# Interface review of a minibinder against adenine DNA glycosylase

Target, from a Flavobacteriaceae adenine DNA glycosylase: MKLKKLKVKQRYFNFLVFLSKDNKTILEKRKGKGIWQNLYQFPLIETDDNMAHNDFLKLVKAHSLLNGKTFELHQYNNVPKVHKLSHQHLNTTFWIVNIDLVENGVPFETITDYPVPILIGNFIEVFHF

Starting minibinder, 79 residues: VSEDNIGPNTVSGVTVRWYKQLSDEEVLDLIRTNARSLLEDLIDFGFDAEDLELVVRGNFTATPGRPAEFTVAWVRKPQ

In silico complex, binder last:
Amino acid sequence: MKLKKLKVKQRYFNFLVFLSKDNKTILEKRKGKGIWQNLYQFPLIETDDNMAHNDFLKLVKAHSLLNGKTFELHQYNNVPKVHKLSHQHLNTTFWIVNIDLVENGVPFETITDYPVPILIGNFIEVFHF
Amino acid sequence: VSEDNIGPNTVSGVTVRWYKQLSDEEVLDLIRTNARSLLEDLIDFGFDAEDLELVVRGNFTATPGRPAEFTVAWVRKPQ
Repeated sequence: MKLKKLKVKQRYFNFLVFLSKDNKTILEKRKGKGIWQNLYQFPLIETDDNMAHNDFLKLVKAHSLLNGKTFELHQYNNVPKVHKLSHQHLNTTFWIVNIDLVENGVPFETITDYPVPILIGNFIEVFHF
Repeated sequence: VSEDNIGPNTVSGVTVRWYKQLSDEEVLDLIRTNARSLLEDLIDFGFDAEDLELVVRGNFTATPGRPAEFTVAWVRKPQ
């Protein structure tokens, strides 16, 4: 087999882990083309590079789920979790969003009802909801 | 072997975990869609499909205290 000299694509994933006061989070089913089709994940913001907290906060304030709402934002992992595939690297940061209410959220106790990629599954097992 | 890696010849894979039993149709759909999407990405990257084979491995039944977990991967064929 001949491999062409192709550069491995770097991708930067930012997951929004919502924690509402009534103990709900948001899970979304991945649709469309790409990896993890039909699996569930936290709301995703893909960026062009790793984001500092202040820069990401500005971006999140304009997001449709958070626009006009009061929330606190905490970076969970200071070092991105890198998921390596032969053709791309996924540099992943989880961001905790403390907020009063979420629309269409799922109770914390039901999070395990959803099939997830291993990256999300490992986060759920470690993070205390 | 990494979580998405089922051996030294693994090119790319997706590992799926669930705790509440899925139907057979849901499991088969996850396998098919992720196998197809991975292959499309690998061809676009420069692999020949003829050099690859699909492997699905894992535990497909969730029980109390033990989630189901499987990997769908494309591996290089033996030389």

The site is made largely of target loops. The binder's first strand pairs with the backbone of target Ser86, Val116 and Ile118, and the loop after it reaches target Thr112 and Asp113. The binder's first helix lies along target Gly34 to Leu39 and extends to His87. All structures and binding outcomes here come from prediction, and none is measured.

## The loop after the first strand, and the helix face

Trial 1 makes Y19G, removing a binder loop tyrosine that rests on target Thr112 and hydrogen bonds to Glu125. The prediction is that Y19G strengthens binding, and it becomes the running best. Gly19 forms a backbone hydrogen bond with target Thr112, and binder Val16 reaches target Pro115, although binder Glu3 and Glu69 lose their contacts. Glycine's small size and flexibility may let the strand settle closer.

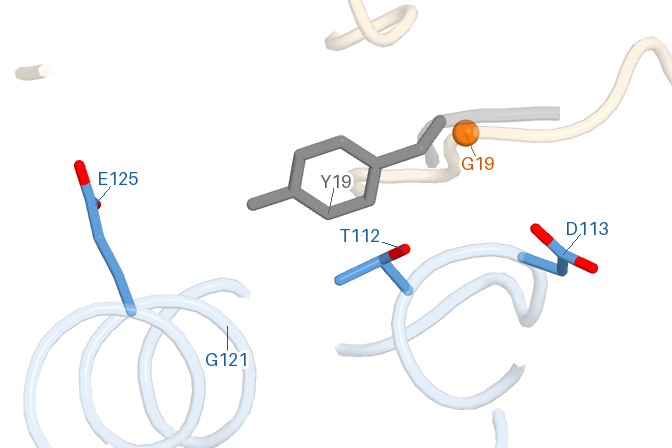
Y19G beside target Thr112, Asp113 and Glu125, with the old side chain in gray, the new residue in orange and the target's residues in blue. These views use one predicted model apiece and draw its polar contacts as dashes; the text follows the consensus of the predictions, so the two can differ.

Trial 2 tries G19H, replacing the glycine bonded to the backbone of target Thr112. The binder is predicted to bind worse, so Gly19 stays. Histidine keeps that bond and leans on Thr112, but binder Val16 leaves target Pro115. A bulky side chain here may unseat the neighboring strand.

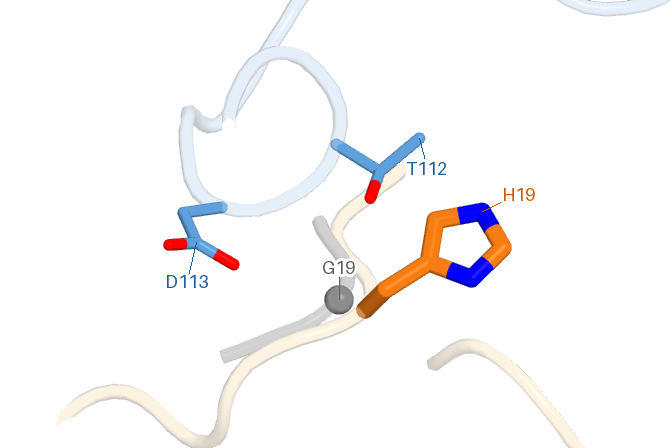
G19H beside target Thr112 and Asp113.

Trial 3 combines K20S and D41E. Binder Lys20 lies against target Asp113, while Asp41, in the helix, touches and hydrogen bonds to target His87. The pair yields a tighter predicted binder, and both substitutions are carried forward. Ser20 adds a hydrogen bond to the backbone of target Asp113, and the longer Glu41 keeps target His87 while touching Gly34 and bonding to Gln88. Either could explain the gain, and this trial cannot separate them.

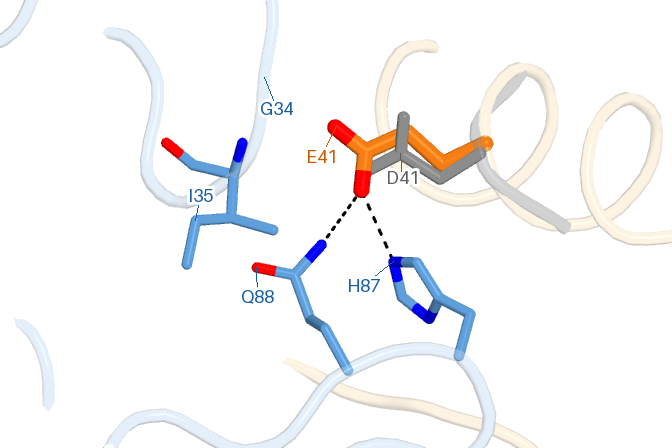
D41E with target Gly34, His87 and Gln88.

Trial 4 makes N34W at a helix asparagine that hydrogen bonds to the backbone of target Trp36 and Gln37. The computed outcome is a large loss of binding, and Asn34 stays. Tryptophan keeps the Gln37 bond and reaches target Leu39, but the Trp36 bond goes, and binder Leu30 parts from target Asn38 and Pro115. The indole probably crowds a spot suited to a small amide.

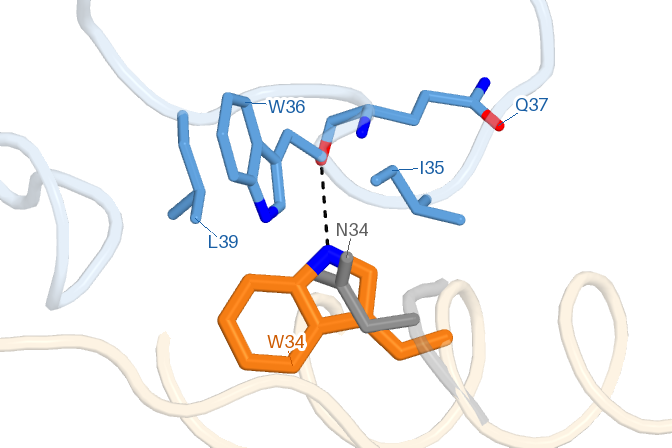
N34W with target Trp36, Gln37 and Leu39.

## The helix end and the paired strand

Trial 5 makes F47Y in a binder loop, where phenylalanine has no consistent target contact in the running best. The substitution is expected to leave binding about unchanged and is not kept. Tyrosine only grazes target Ser86, so its hydroxyl seems to add little.

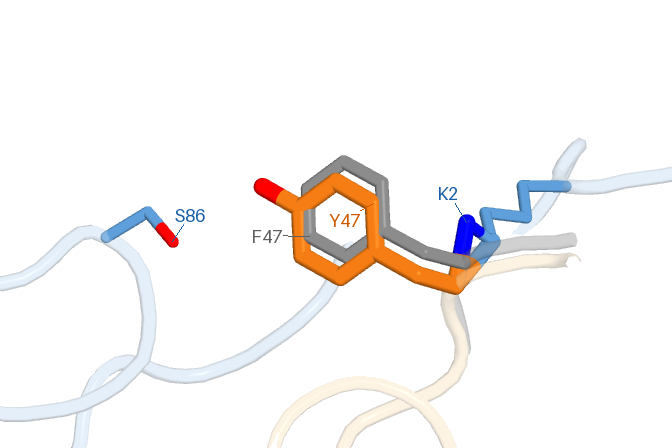
F47Y near target Lys2 and Ser86.

Trial 6 tries V16Y at a strand valine that sits against target Leu39 and Pro115. As modelled, it makes the binder bind far worse, and Val16 stays. Tyrosine retains Leu39 but loses Pro115, and binder Ser37 comes off target Gln37. The ring is likely too large for this hydrophobic space.

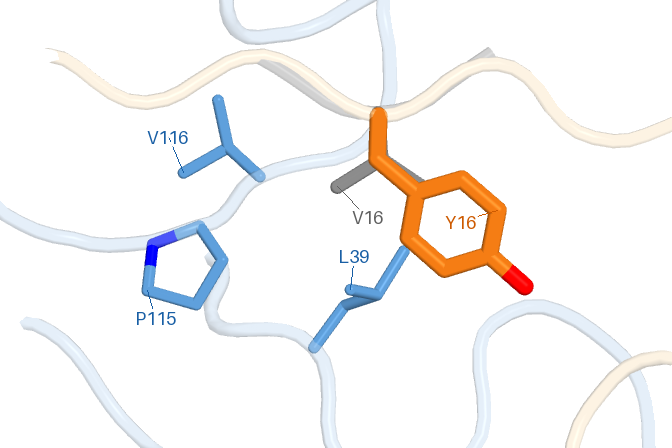
V16Y with target Leu39, Pro115 and Val116.

Trial 7 pairs D44E with F45Y at the helix end. Binder Asp44 has no lasting target contact, while Phe45 lies against target Leu6, Lys7, Val8 and His87. The pair yields a binder predicted to be about equivalent to the running best and is set aside. Glu44 finds no steady partner, and Tyr45 gives up Val8 while bonding to the backbone of target Leu6. Elsewhere, binder Glu3 moves from target Ile118 to Lys84, and binder Asn34 loses its bond to target Trp36. The gains and losses may cancel.

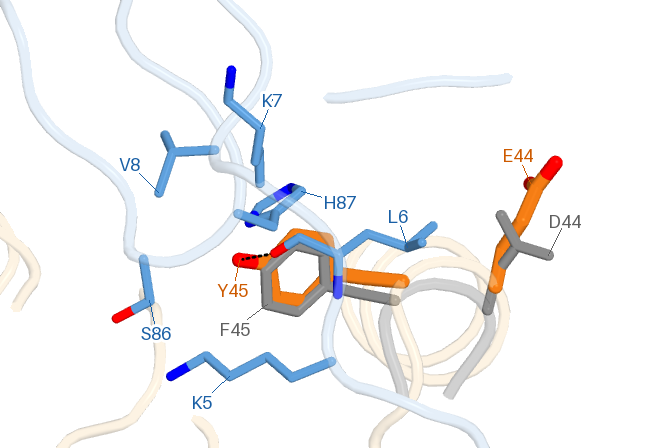
F45Y and D44E near target Leu6, Lys7, Val8 and His87.

Trial 8 combines T15L and G46Y. Binder Thr15 touches target Ile118 and pairs with its backbone, whereas Gly46 has no steady contact. The predicted outcome is a large loss of binding, and neither is kept. Leu15 preserves the Ile118 contacts and Tyr46 brushes target Leu3, but binder Asp4, Arg17 and Asn34 lose hydrogen bonds to target His83, Gly121 and Trp36, respectively. Losing either a strand-favoring threonine or a flexible loop glycine could shift the binder.

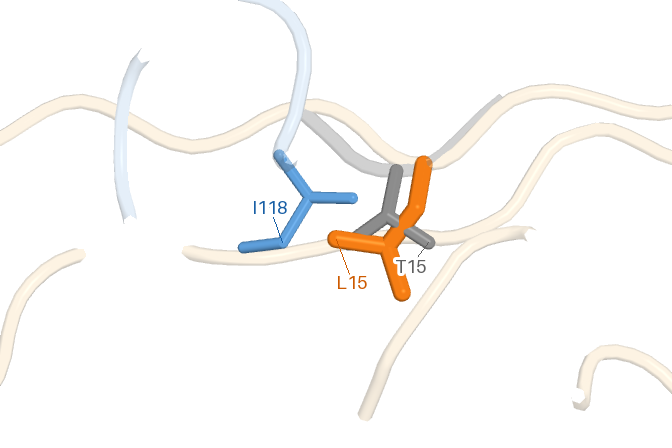
T15L beside target Ile118.

## The flanking loops and the helix face

Trial 9 makes G19Y, restoring tyrosine where glycine bonds to the backbone of target Thr112. The prediction is that G19Y weakens binding, so Gly19 stays. Tyrosine keeps the backbone bond, touches Thr112 and regains target Glu125, yet binder Val16 again loses target Pro115. Since histidine and tyrosine can both make the backbone bond, glycine's advantage more likely lies in how the strand sits.

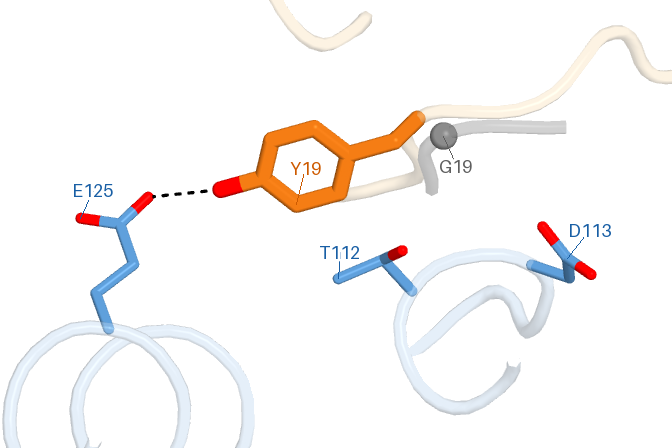
G19Y with target Thr112, Asp113 and Glu125.

Trial 10 pairs L22K with E41Y. Binder Leu22 touches target Pro115, and Glu41 engages target Gly34, His87 and Gln88. Together they make the binder bind far worse in the prediction, and both are dropped. Lys22 stays on Pro115 and bonds to the backbone of target Asp113. Tyr41 merely rests against His87, and binder Asn34 and Ser37 lose bonds to target Trp36 and Gly34. The thinner hydrogen bonding along the helix may be responsible, as may a charge replacing leucine.

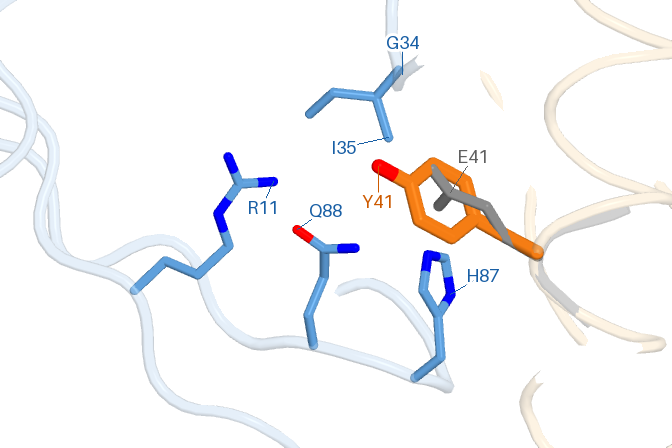
E41Y with target Gly34, His87 and Gln88.

Trial 11 makes D4T at a loop aspartate that hydrogen bonds to target His83. It yields a binder computed to be about level with the running best, and Asp4 stays. Threonine only skims target His83, Lys84, Leu85 and Ile118, which suggests that the lost bond contributes little.

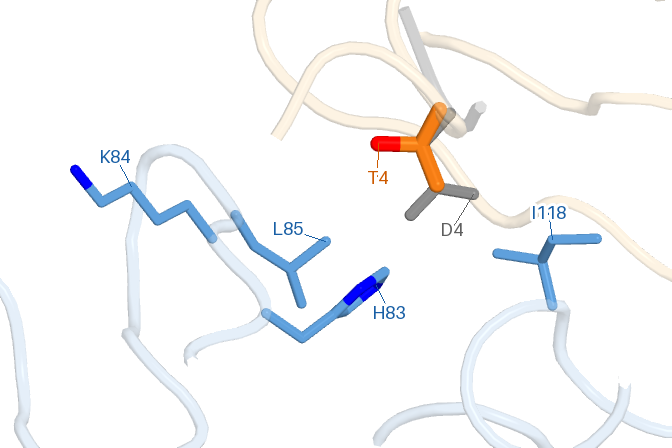
D4T near target His83, Lys84, Leu85 and Ile118.

## Around target Pro115, His87 and Leu39

Trial 12 tries L30F at a helix leucine nestled against target Asn38, Leu39 and Pro115. The modelled outcome is a loss of binding, so Leu30 stays. Phenylalanine touches the same residues, but binder Leu22 loses target Pro115, perhaps displaced by the wider ring.

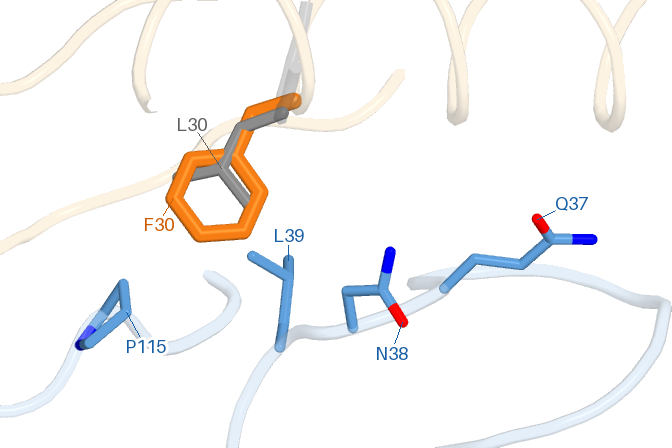
L30F with target Asn38, Leu39 and Pro115.

Trial 13 makes W18V at the end of the first strand, where tryptophan touches target Pro115. The substitution is expected to strengthen binding and joins the running best. Valine contacts both target Tyr114 and Pro115, and binder Arg17 and Glu69 settle against target Ile118, although binder Leu30 leaves Pro115. A compact, beta-branched residue plausibly lets the strand lie closer.

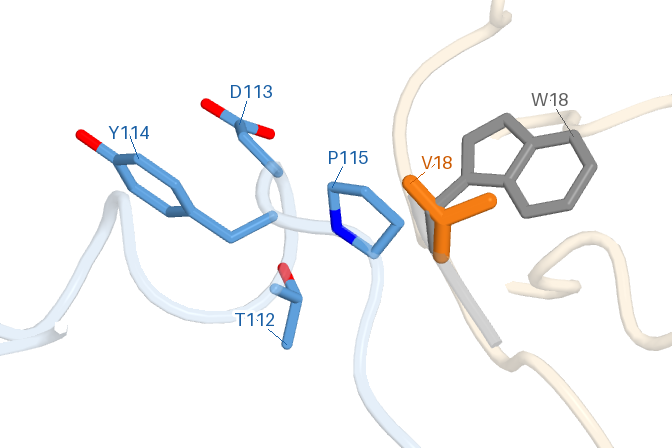
W18V beside target Tyr114 and Pro115.

Trial 14 makes V18P, replacing the valine against target Tyr114 and Pro115. The binder is predicted to bind far worse, and Val18 stays. Proline makes only glancing contact there. Binder Val16 loses target Pro115, and the backbone bond to target Thr112 passes from binder Gly19 to Ser20. Proline's constrained backbone and missing amide hydrogen probably distort the end of the strand.

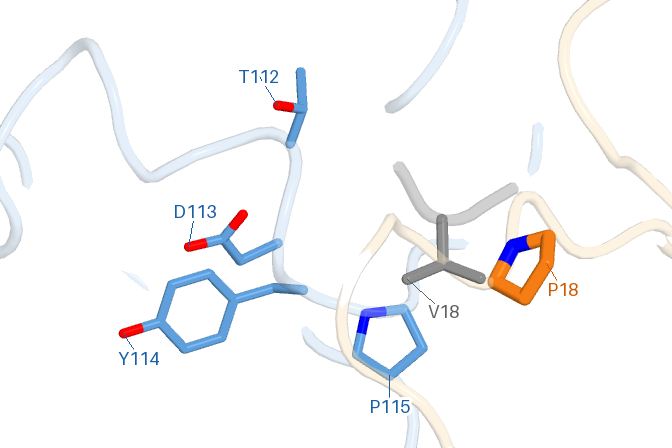
V18P with target Thr112, Asp113, Tyr114 and Pro115.

Trial 15 makes E41D, shortening the glutamate that reaches target Gly34, His87 and Gln88. It yields a binder predicted to roughly match the running best, which retains Glu41. Aspartate only rests against His87, so glutamate's hydrogen bonds appear dispensable. This points toward K20S as the source of the gain in trial 3, though K20S is not tested alone and the background now includes Val18.

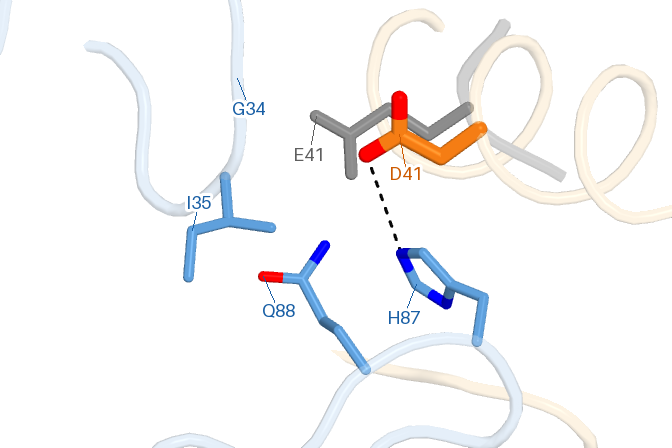
E41D with target Gly34, His87 and Gln88.

Trial 16 applies N34W to the Val18 design, where Asn34 touches target Trp36 and bonds to the backbone of Trp36 and Gln37. The computed outcome is again a large loss of binding, and Asn34 stays. Tryptophan trades Trp36 for target Leu39, while binder Leu30 loses Leu39 and binder Asp29 loses its bond to target Asn38. The repeat supports the inference that bulk here disturbs the helix's fit.

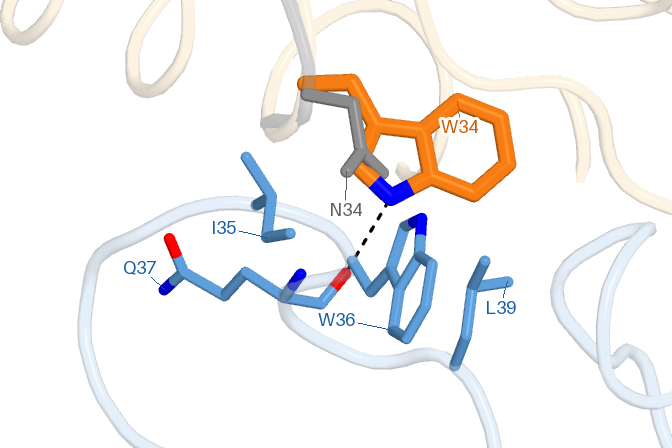
N34W beside target Ile35, Trp36, Gln37 and Leu39.

Trial 17 tries V16M at the valine touching target Leu39 and Pro115. The prediction is that V16M weakens binding, and it is not kept. Methionine holds only Leu39, binder Val18 loses target Tyr114 and Pro115, and binder Gly19 loses its bond to target Thr112. Like tyrosine, it probably pushes the strand away, though its flexibility may soften the cost.

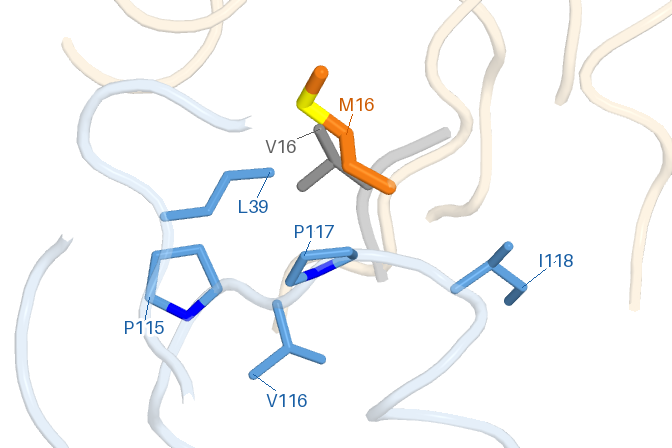
V16M with target Leu39, Pro115 and Val116.

## The whole interface

The best design carries W18V, Y19G, K20S and D41E. It is predicted to bind far better than the start, with a confidently modelled interface.

Final sequence: VSEDNIGPNTVSGVTVRVGSQLSDEEVLDLIRTNARSLLEELIDFGFDAEDLELVVRGNFTATPGRPAEFTVAWVRKPQ

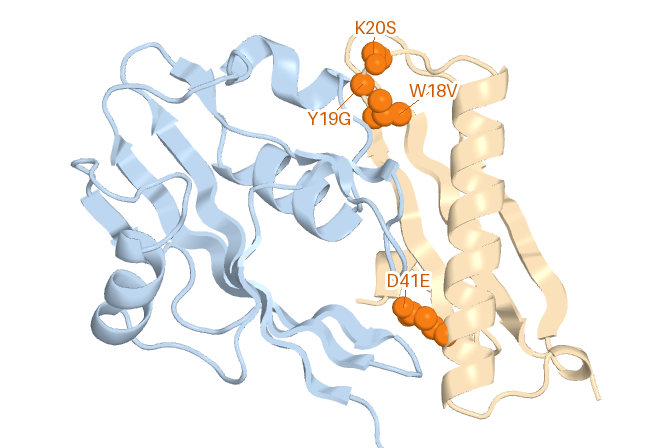
The final complex, with the target in pale blue, the binder in pale orange and the side chains that differ from the start as orange spheres.

The predictions favor a binder strand lying close along target Thr112 to Ile118, with compact valines at binder positions 16 and 18, glycine at 19 and probably serine at 20. Binder Val11, Thr15 and Arg17 supply backbone pairing, and Arg17 forms a salt bridge with target Glu125, though none of these binder residues is varied alone.

On the binder's helix, the predictions favor leucine at 30 and a small amide at 34 that bonds to the backbone of target Trp36 and Gln37. Either acidic residue serves at binder position 41, and the substitutions tried at 4, 44, 45 and 47 make little difference. The predictions argue against larger side chains at 16, 19, 30 and 34, against tryptophan or proline at 18, and against pairing T15L with G46Y or L22K with E41Y.